# Shaping a nanobody against a YHS domain protein

The starting design is a 121-residue nanobody (VHH) with no reliably predicted position on its target, a YHS domain protein from unclassified Verrucomicrobiota. All structures and binding effects here are computed, not measured.

Target sequence: MLAHAGTKEYNLPANKVAIQGYDPVTYFTLNKAVPGNPSFKAQNEGVTYYFSSAETLATFQASPSQYVPTYGGWCATAMAKGEKVEIDPKNFKVTNGRLFLFFNAWYGDAKKTWLKDEAGQETKADANWKKISGE

Starting design: EVQLVESGGGLVQAGGFLRLSCELRGSTLSYVGTAWFRQAPGKEREFVAGMGFSTYYEEFVKGRFTISRDNAKSTVYLQMSSLKPEDTAIYFCARAASGSSKPEPESFDYWGRGTQVTVSS

Backbone model:
């Protein structure tokens, strides 16, 4: 009888496509941000993901939780302060099996701030995301 | 209900210094960029300096102006030194729109009312 957490706090456009359509698997398998193709897509818990190939689609479907981004797809560095900030899909880091995404624009590269104290930033971001999302 | 409130403007002699303040009310400072713009009479607003995850300065102020922040006070500062008569303008504080990639006025959602800086020769 419990209400399930939805995606209302997630970084999603109206069509629910995550990571601005980038393939979630290639971050892990290739250490590379690769744009997905709408012809290769899957849904996981109300979120739509695009994939760059049938192979990465199949890899995701076998174990979706391994490849979803942290913090609903929001910038990890900003989440350490409890803030939702848009990301650049090409600005990422995979650490201990977790995909972190970061803002990058004229006023800074959030990944550089993250790397100065990744463990401390991750602890804060995890705590803040739990409060925001209820997860 | 985010508000930006500038202060610290005034009249100063060439070669002097001023420190402008921009207090963010209704929210805390964030990694979303905060910037100073200025507008001289008859000219368009121009970017001066900004910060978010790092700091950025327009070429005409490099080495003379320093932007900084005090997160506890939700305040961004512009320390201005070696001031010249051509620095005379109304200085505006602005907060960048989420996802903005360029430091142009259209990329900013919230603006202060401005503070006058006048540099006499």
């Amino acid at each position: 009888m419990l209400a399930h957490a939805g995606t209302k706090e997630y970084n999603l456009p109206a069509n629910k496509v995550a990571i601005q359509g980038y393939d979630p698997v290639t971050y892990f398998t290739l250490n590379k941000a690769v744009p997905g193709n709408p012809s290769f897509k899957a849904q996981n818990e109300g979120v739509t993901y695009y994939f760059s190939s049938a192979e990465t689609l199949a890899t995701f479907q076998a174990s979706p939780s391994q490849y979803v981004p942290t913090y609903g797809g929001w910038c990890a560095t900003a989440m350490a302060k409890g803030e939702k900030v848009e990301i650049d899909p090409k600005n990422f880091k995979v650490t201990n099996g977790r995909l972190f995404l970061f803002f990058n624009a004229w006023y800074g590269d959030a990944k550089k701030t993250w790397l100065k104290d990744e463990a401390g930033q991750e602890t804060k971001a995890d705590a803040n995301w739990k409060k925001i999302s209820g997860e | 209900e985010v508000q930006l409130v500038e202060s610290g403007g005034g009249l100063v002699q060439a070669g002097g210094f001023l420190r402008l303040s921009c207090e963010l009310r209704g929210s805390t400072l964030s990694y979303v960029g905060t910037a100073w713009f200025r507008q001289a009479p008859g000219k368009e607003r121009e970017f001066v300096a900004g910060m978010g995850f790092s700091t950025y300065y327009e070429e005409f102020v490099k080495g003379r102006f320093t932007i900084s922040r005090d997160n506890a006070k939700s305040t961004v500062y512009l320390q201005m030194s070696s001031l010249k008569p051509e620095d005379t303008a109304i200085y505006f504080c602005a907060r960048a729109a989420s996802g903005s990639s360029k430091p142009e006025p259209e990329s900013f959602d919230y603006w202060g009312r401005g503070t006058q800086v006048t540099v006499s020769s």

Numbering runs sequentially along each chain, without an antibody scheme. Substitutions are always in the binder, whose three binding loops are CDR1, CDR2 and CDR3.

## Tyr31→Gly and Ser101→Asn

Problem: Neither Tyr31 (CDR1) nor Ser101 (CDR3) has assignable contacts. Would Tyr31→Gly with Ser101→Asn change binding?

Solution: Yes, predicted binding is weaker. The pose stays uncertain, and the two effects cannot be separated.

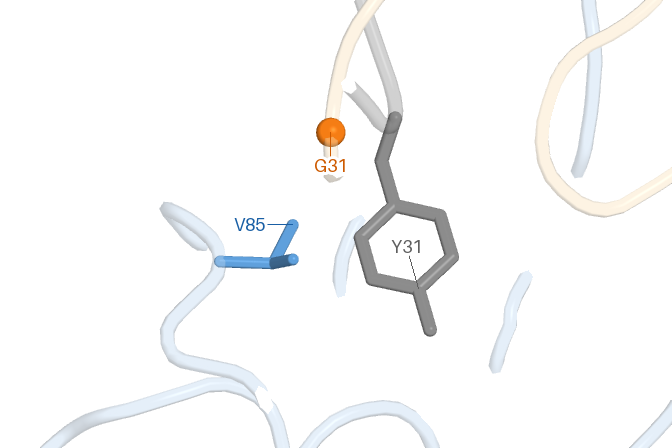
Tyr31→Gly near target Val85, with the old binder overlaid on the new pose (old side chain gray, new orange, target blue). Each close-up shows one of several predicted models, with close polar atoms joined by dashes; only those that persist from model to model count as bonds in the text.

## Phe53→Ile

Problem: Phe53 in CDR2 has no defined partners. How does Phe53→Ile compare with the start?

Solution: It probably underperforms. An aromatic ring is lost, but no dependable pose shows why that matters.

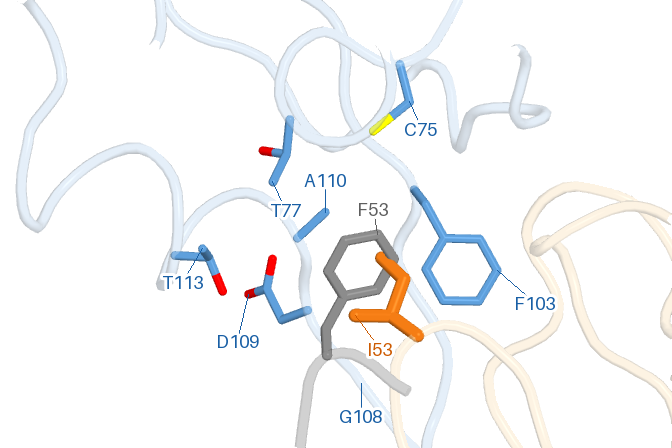
Phe53→Ile among target Thr77, Phe103, Gly108 and Ala110.

## Lys102→Phe

Problem: The contacts of Lys102 in CDR3 are unknown. Verdict on Lys102→Phe?

Solution: Detrimental, by prediction. The mutant's placement is too uncertain to explain the result.

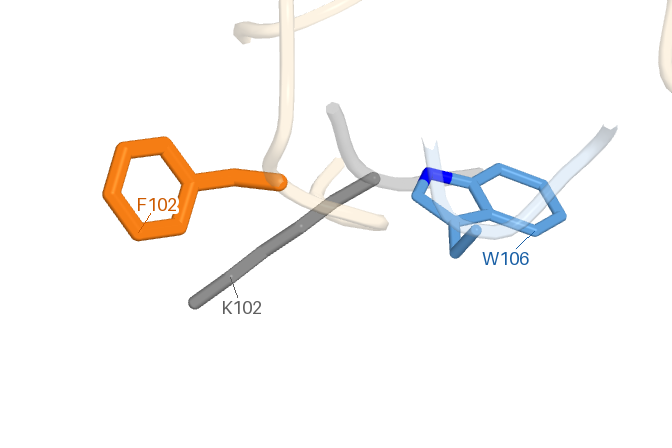
Lys102→Phe near target Trp106.

## Ser30→Tyr and Ser101→Val

Problem: Ser30→Tyr (CDR1) and Ser101→Val (CDR3) enlarge two residues without established contacts. Do they strengthen or weaken the complex?

Solution: They are predicted to weaken it. No clear pose emerges, and neither can be blamed alone.

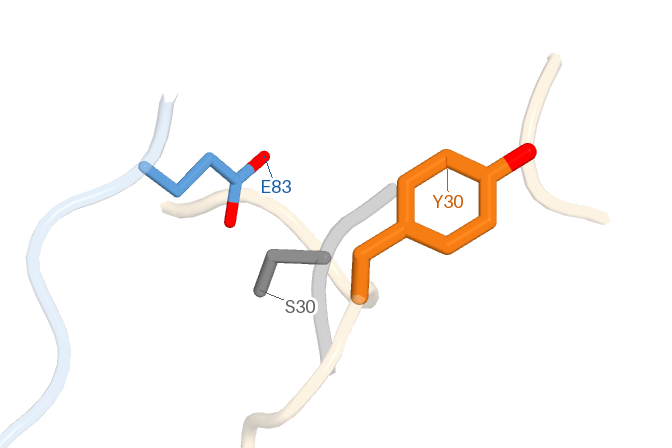
Ser30→Tyr near target Glu83.

## Ser30→Gly and Ser107→Asp

Problem: Ser107 in CDR3, like Ser30, lacks defined partners. Is the mutant combining Ser30→Gly and Ser107→Asp worse at binding than the start?

Solution: No, it is predicted to be far better, and both substitutions carry forward. A defined pose appears, with Gly30 grazing target Lys81 and Glu83 and Asp107 making no lasting contact. Glycine may let CDR1 bend into place, but the two contributions are not isolated.

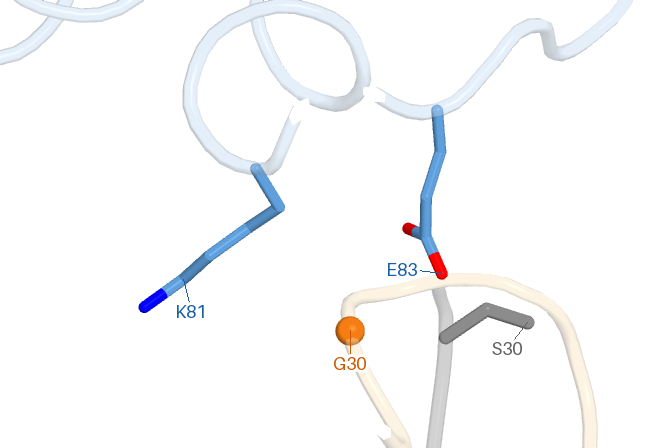
Ser30→Gly beside target Lys81 and Glu83.

## Thr28→Ile

Problem: Thr28 in CDR1 only brushes target Glu83. Would Thr28→Ile bind any differently from the best design so far?

Solution: Yes, it is expected to bind more strongly, and it is kept. Ile28 rests against Glu83, so its larger nonpolar surface may cover that side chain's carbon stem better.

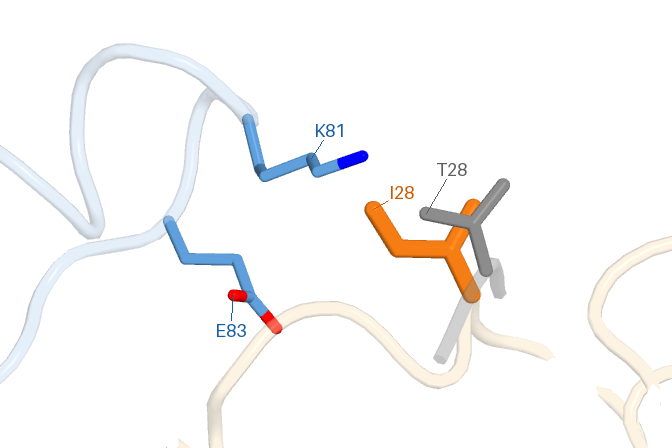
Thr28→Ile beside target Lys81 and Glu83.

## Tyr31→Leu

Problem: Tyr31 lies against target Thr77, Lys81 and Thr113, and its backbone hydrogen-bonds to Glu83. Evaluate Tyr31→Leu.

Solution: It probably falls far below the best design so far. Leu31 keeps the backbone bond and meets target Ala78 and Lys81, but loses both threonines. The binder also loses Arg95's salt bridge to target Glu83, Ser98's backbone bond to Glu86 and Ser100's hydrogen bond to Trp106. The tyrosine may therefore help seat CDR3 too.

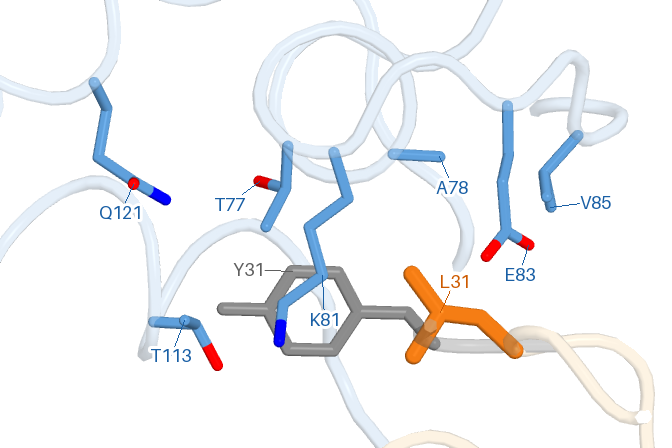
Tyr31→Leu among target Thr77, Ala78, Lys81, Glu83 and Thr113.

## Val32→Lys

Problem: Val32 in CDR1 leans on target Glu83. Verdict on Val32→Lys?

Solution: Beneficial in the prediction, and carried forward. Lys32 hydrogen-bonds through its backbone to Glu83 and contacts target Val85, while binder Ser98 gains contacts with target Trp74 and Lys84. No new salt bridge appears, so reach may matter more than charge.

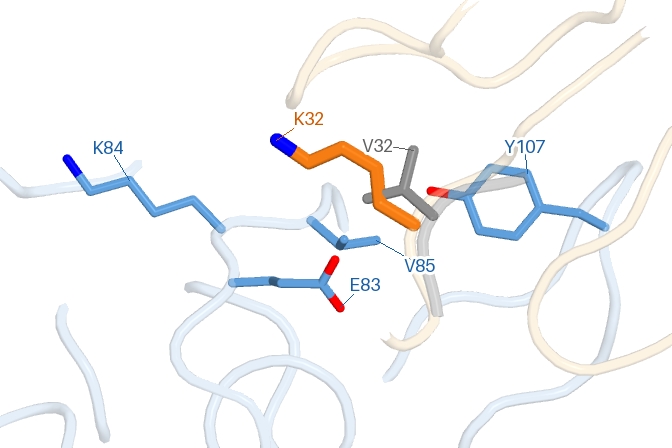
Val32→Lys among target Glu83, Lys84, Val85 and Tyr107.

## Phe53→Leu

Problem: Phe53 now nestles among target Thr77, Phe103, Tyr107, Gly108 and Ala110, with a backbone-to-backbone hydrogen bond to Tyr107. Does Phe53→Leu strengthen or weaken the complex?

Solution: It weakens the modelled complex. Leu53 retains the bond but packs against only Phe103 and Gly108, and other contacts shift. Leucine probably underfills a space suited to a flat ring.

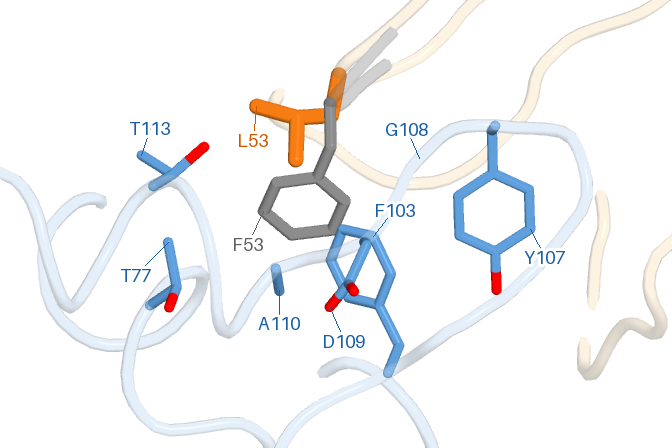
Phe53→Leu among target Thr77, Phe103, Tyr107, Gly108 and Ala110.

## Ser101→Ile

Problem: Ser101 scarcely reaches target Ala105 and Trp106. Is the Ser101→Ile mutant worse at binding than the best design so far?

Solution: No, predicted binding improves, and Ile101 stays. It sits against target Glu86, probably adding packing beside the backbone bond that binder Ser98 makes there.

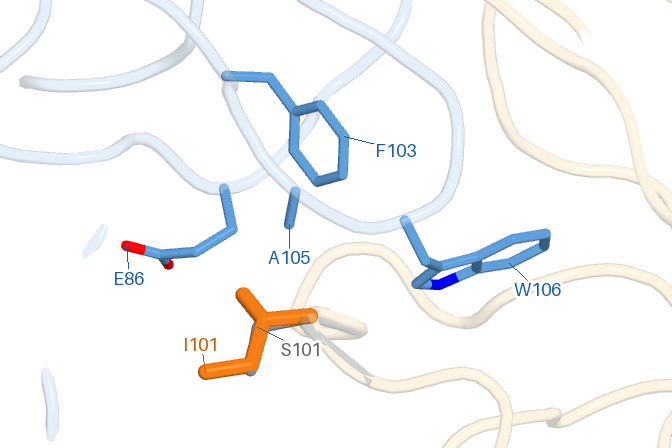
Ser101→Ile near target Glu86, Ala105 and Trp106.

## Ser54→Phe and Ser98→Asp

Problem: Ser54 (CDR2) pairs its backbone with target Tyr107. Ser98 (CDR3) touches target Trp74 and Lys84 and hydrogen-bonds to the backbones of Lys84 and Glu86. Would Ser54→Phe with Ser98→Asp alter binding?

Solution: Yes, computed binding is far weaker. Phe54 spreads over target Tyr107 through Ala110 but loses the backbone bond, and Asp98 holds no steady contact. Lost hydrogen bonds probably outweigh the added packing, though either substitution could dominate.

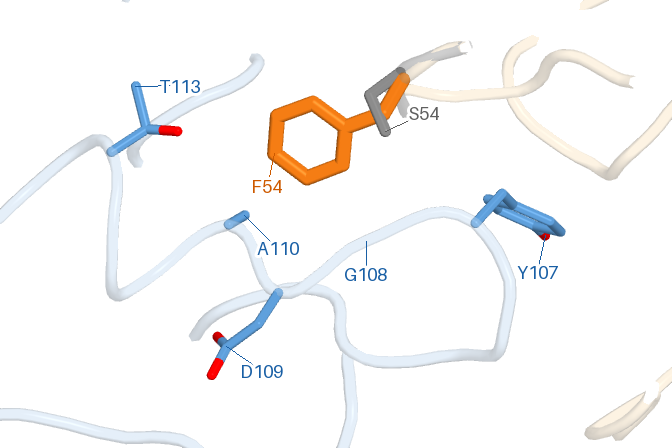
Ser54→Phe near target Tyr107 through Ala110, with the old binder overlaid on the new pose.

## Lys32→Val and Ser98→Arg

Problem: Lys32 engages target Glu83 and Val85, while Ser98 engages Trp74, Lys84 and Glu86. Evaluate Lys32→Val with Ser98→Arg.

Solution: The pair probably underperforms by a wide margin. Val32 merely rests on Glu83. Arg98 loses the hydrogen bond to Lys84 and brings a like charge near it, and binder Ile101 leaves Glu86. Valine already fared worse than lysine at 32, and repulsion plausibly adds to the cost.

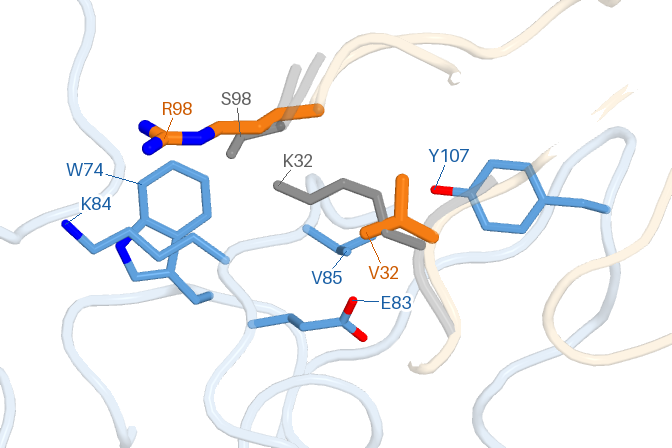
Ser98→Arg and Lys32→Val near target Trp74, Glu83, Lys84 and Val85.

## Gly30→Glu

Problem: Gly30 lightly touches target Lys81 and Glu83. Verdict on Gly30→Glu?

Solution: Detrimental to predicted binding. Glu30 lies against Lys81 without forming a salt bridge, which may not repay the loss of glycine's flexibility.

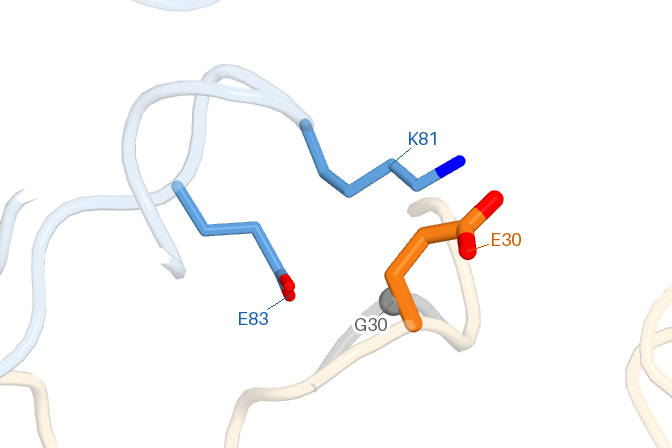
Gly30→Glu beside target Lys81 and Glu83.

## Tyr31→Thr

Problem: Tyr31 spans target Thr77, Lys81 and Thr113 and bonds to Glu83. Does Tyr31→Thr strengthen or weaken the complex?

Solution: It is expected to weaken it. Thr31 keeps the backbone bond and adds another hydrogen bond to Glu83, but the packing disappears. As with leucine, the ring's reach seems hard to replace.

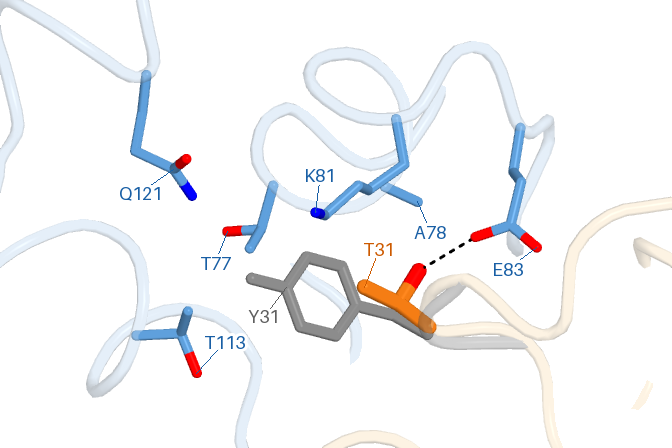
Tyr31→Thr among target Thr77, Lys81, Glu83 and Thr113.

## Gly30→Gln

Problem: Gly30 skims target Lys81 and Glu83. Is the Gly30→Gln mutant worse at binding than the best design so far?

Solution: Yes, it is predicted to be worse, although Gln30 contacts Lys81 and binder Ile28 regains packing against Glu83. Neutral glutamine and charged glutamate both lose, suggesting that size or backbone freedom matters here.

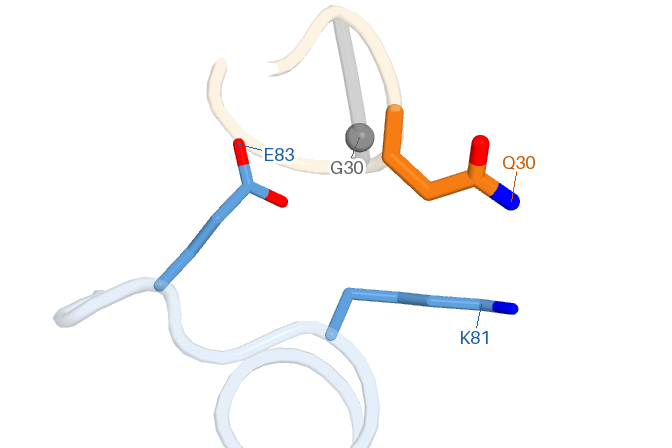
Gly30→Gln beside target Lys81 and Glu83.

## Phe53→Met

Problem: Phe53 contacts target Thr77, Phe103, Tyr107, Gly108 and Ala110. Would Phe53→Met bind any differently?

Solution: Yes, far more weakly in the prediction. Met53 keeps the backbone bond and reaches target Thr113, but stops packing against Thr77 and Tyr107. Among other shifts, binder Ser98 loses its contact with target Trp74 and its bond to Lys84. A flexible chain may position the binder less well than a rigid ring.

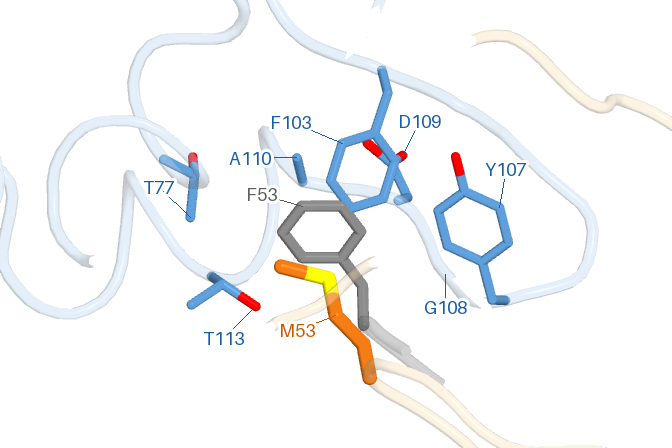
Phe53→Met among target Thr77, Phe103, Tyr107, Ala110 and Thr113.

## Lys32→Ser

Problem: Lys32 bonds to target Glu83 and lies against Val85. How does Lys32→Ser compare with the best design so far?

Solution: It probably underperforms. Ser32 adds a second hydrogen bond to Glu83 but loses Val85, suggesting that lysine's long carbon chain is worth more.

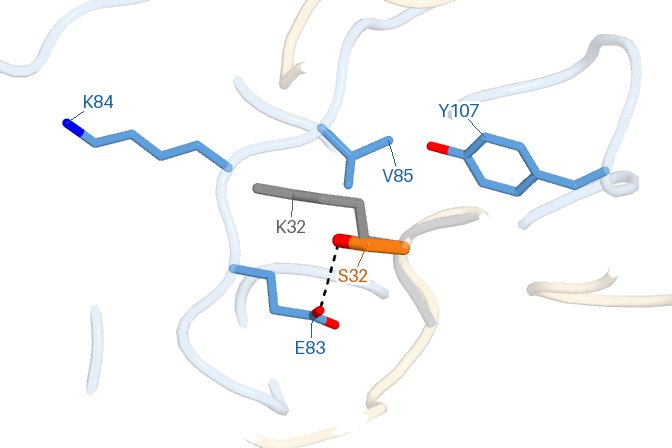
Lys32→Ser near target Glu83, Lys84, Val85 and Tyr107.

## Gly33→Ala

Problem: Gly33 in CDR1 makes glancing contact with target Trp106 and Tyr107. Verdict on Gly33→Ala?

Solution: Essentially neutral as modelled, so glycine stays. Ala33 packs against both residues and binder Ser54 gains a hydrogen bond to Tyr107's backbone, but binder Ala35 loses Trp106. These changes may cancel.

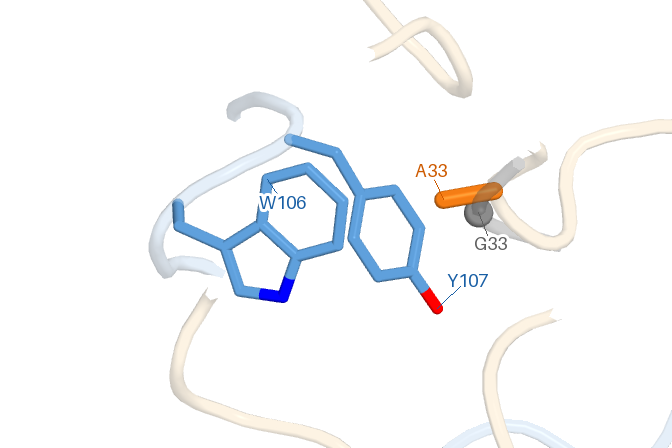
Gly33→Ala beside target Trp106 and Tyr107.

## What this target wants from a binder

The best design overall carries Thr28→Ile, Ser30→Gly, Val32→Lys, Ser101→Ile and Ser107→Asp. It has a confidently modelled interface and is predicted to bind far better than the start.

Final design: EVQLVESGGGLVQAGGFLRLSCELRGSILGYKGTAWFRQAPGKEREFVAGMGFSTYYEEFVKGRFTISRDNAKSTVYLQMSSLKPEDTAIYFCARAASGSIKPEPEDFDYWGRGTQVTVSS

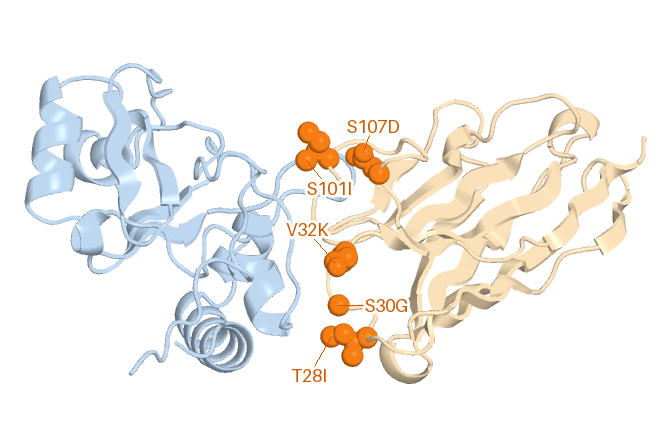
The final complex, with the target pale blue, the binder pale orange and side chains that differ from the start as orange spheres.

The predictions favor two aromatic anchors on the binder: Tyr31 against target Thr77, Lys81 and Thr113, and Phe53 against Thr77, Phe103 and the Tyr107 loop. Binder Ser54 bonds to that loop's backbone, while Ala35, Phe47, Ser100, Pro103 and Phe108 surround target Trp106.

Along target Glu83 to Glu86, they favor polar links supported by packing. Binder Arg95 supplies a salt bridge, small Ser98 bonds to the target backbone, long Lys32 reaches Val85, and nonpolar Ile101 covers Glu86. Near target Lys81, they favor isoleucine at binder position 28, which contacts that lysine in the final design, and glycine at 30.

The predictions argue against replacing either aromatic anchor, shortening Lys32 or enlarging Gly30. Charge at 98 and bulk at 54 also look unfavorable, though both appear only in double mutants. An extra hydrogen bond to target Glu83 is not expected to make up for lost packing.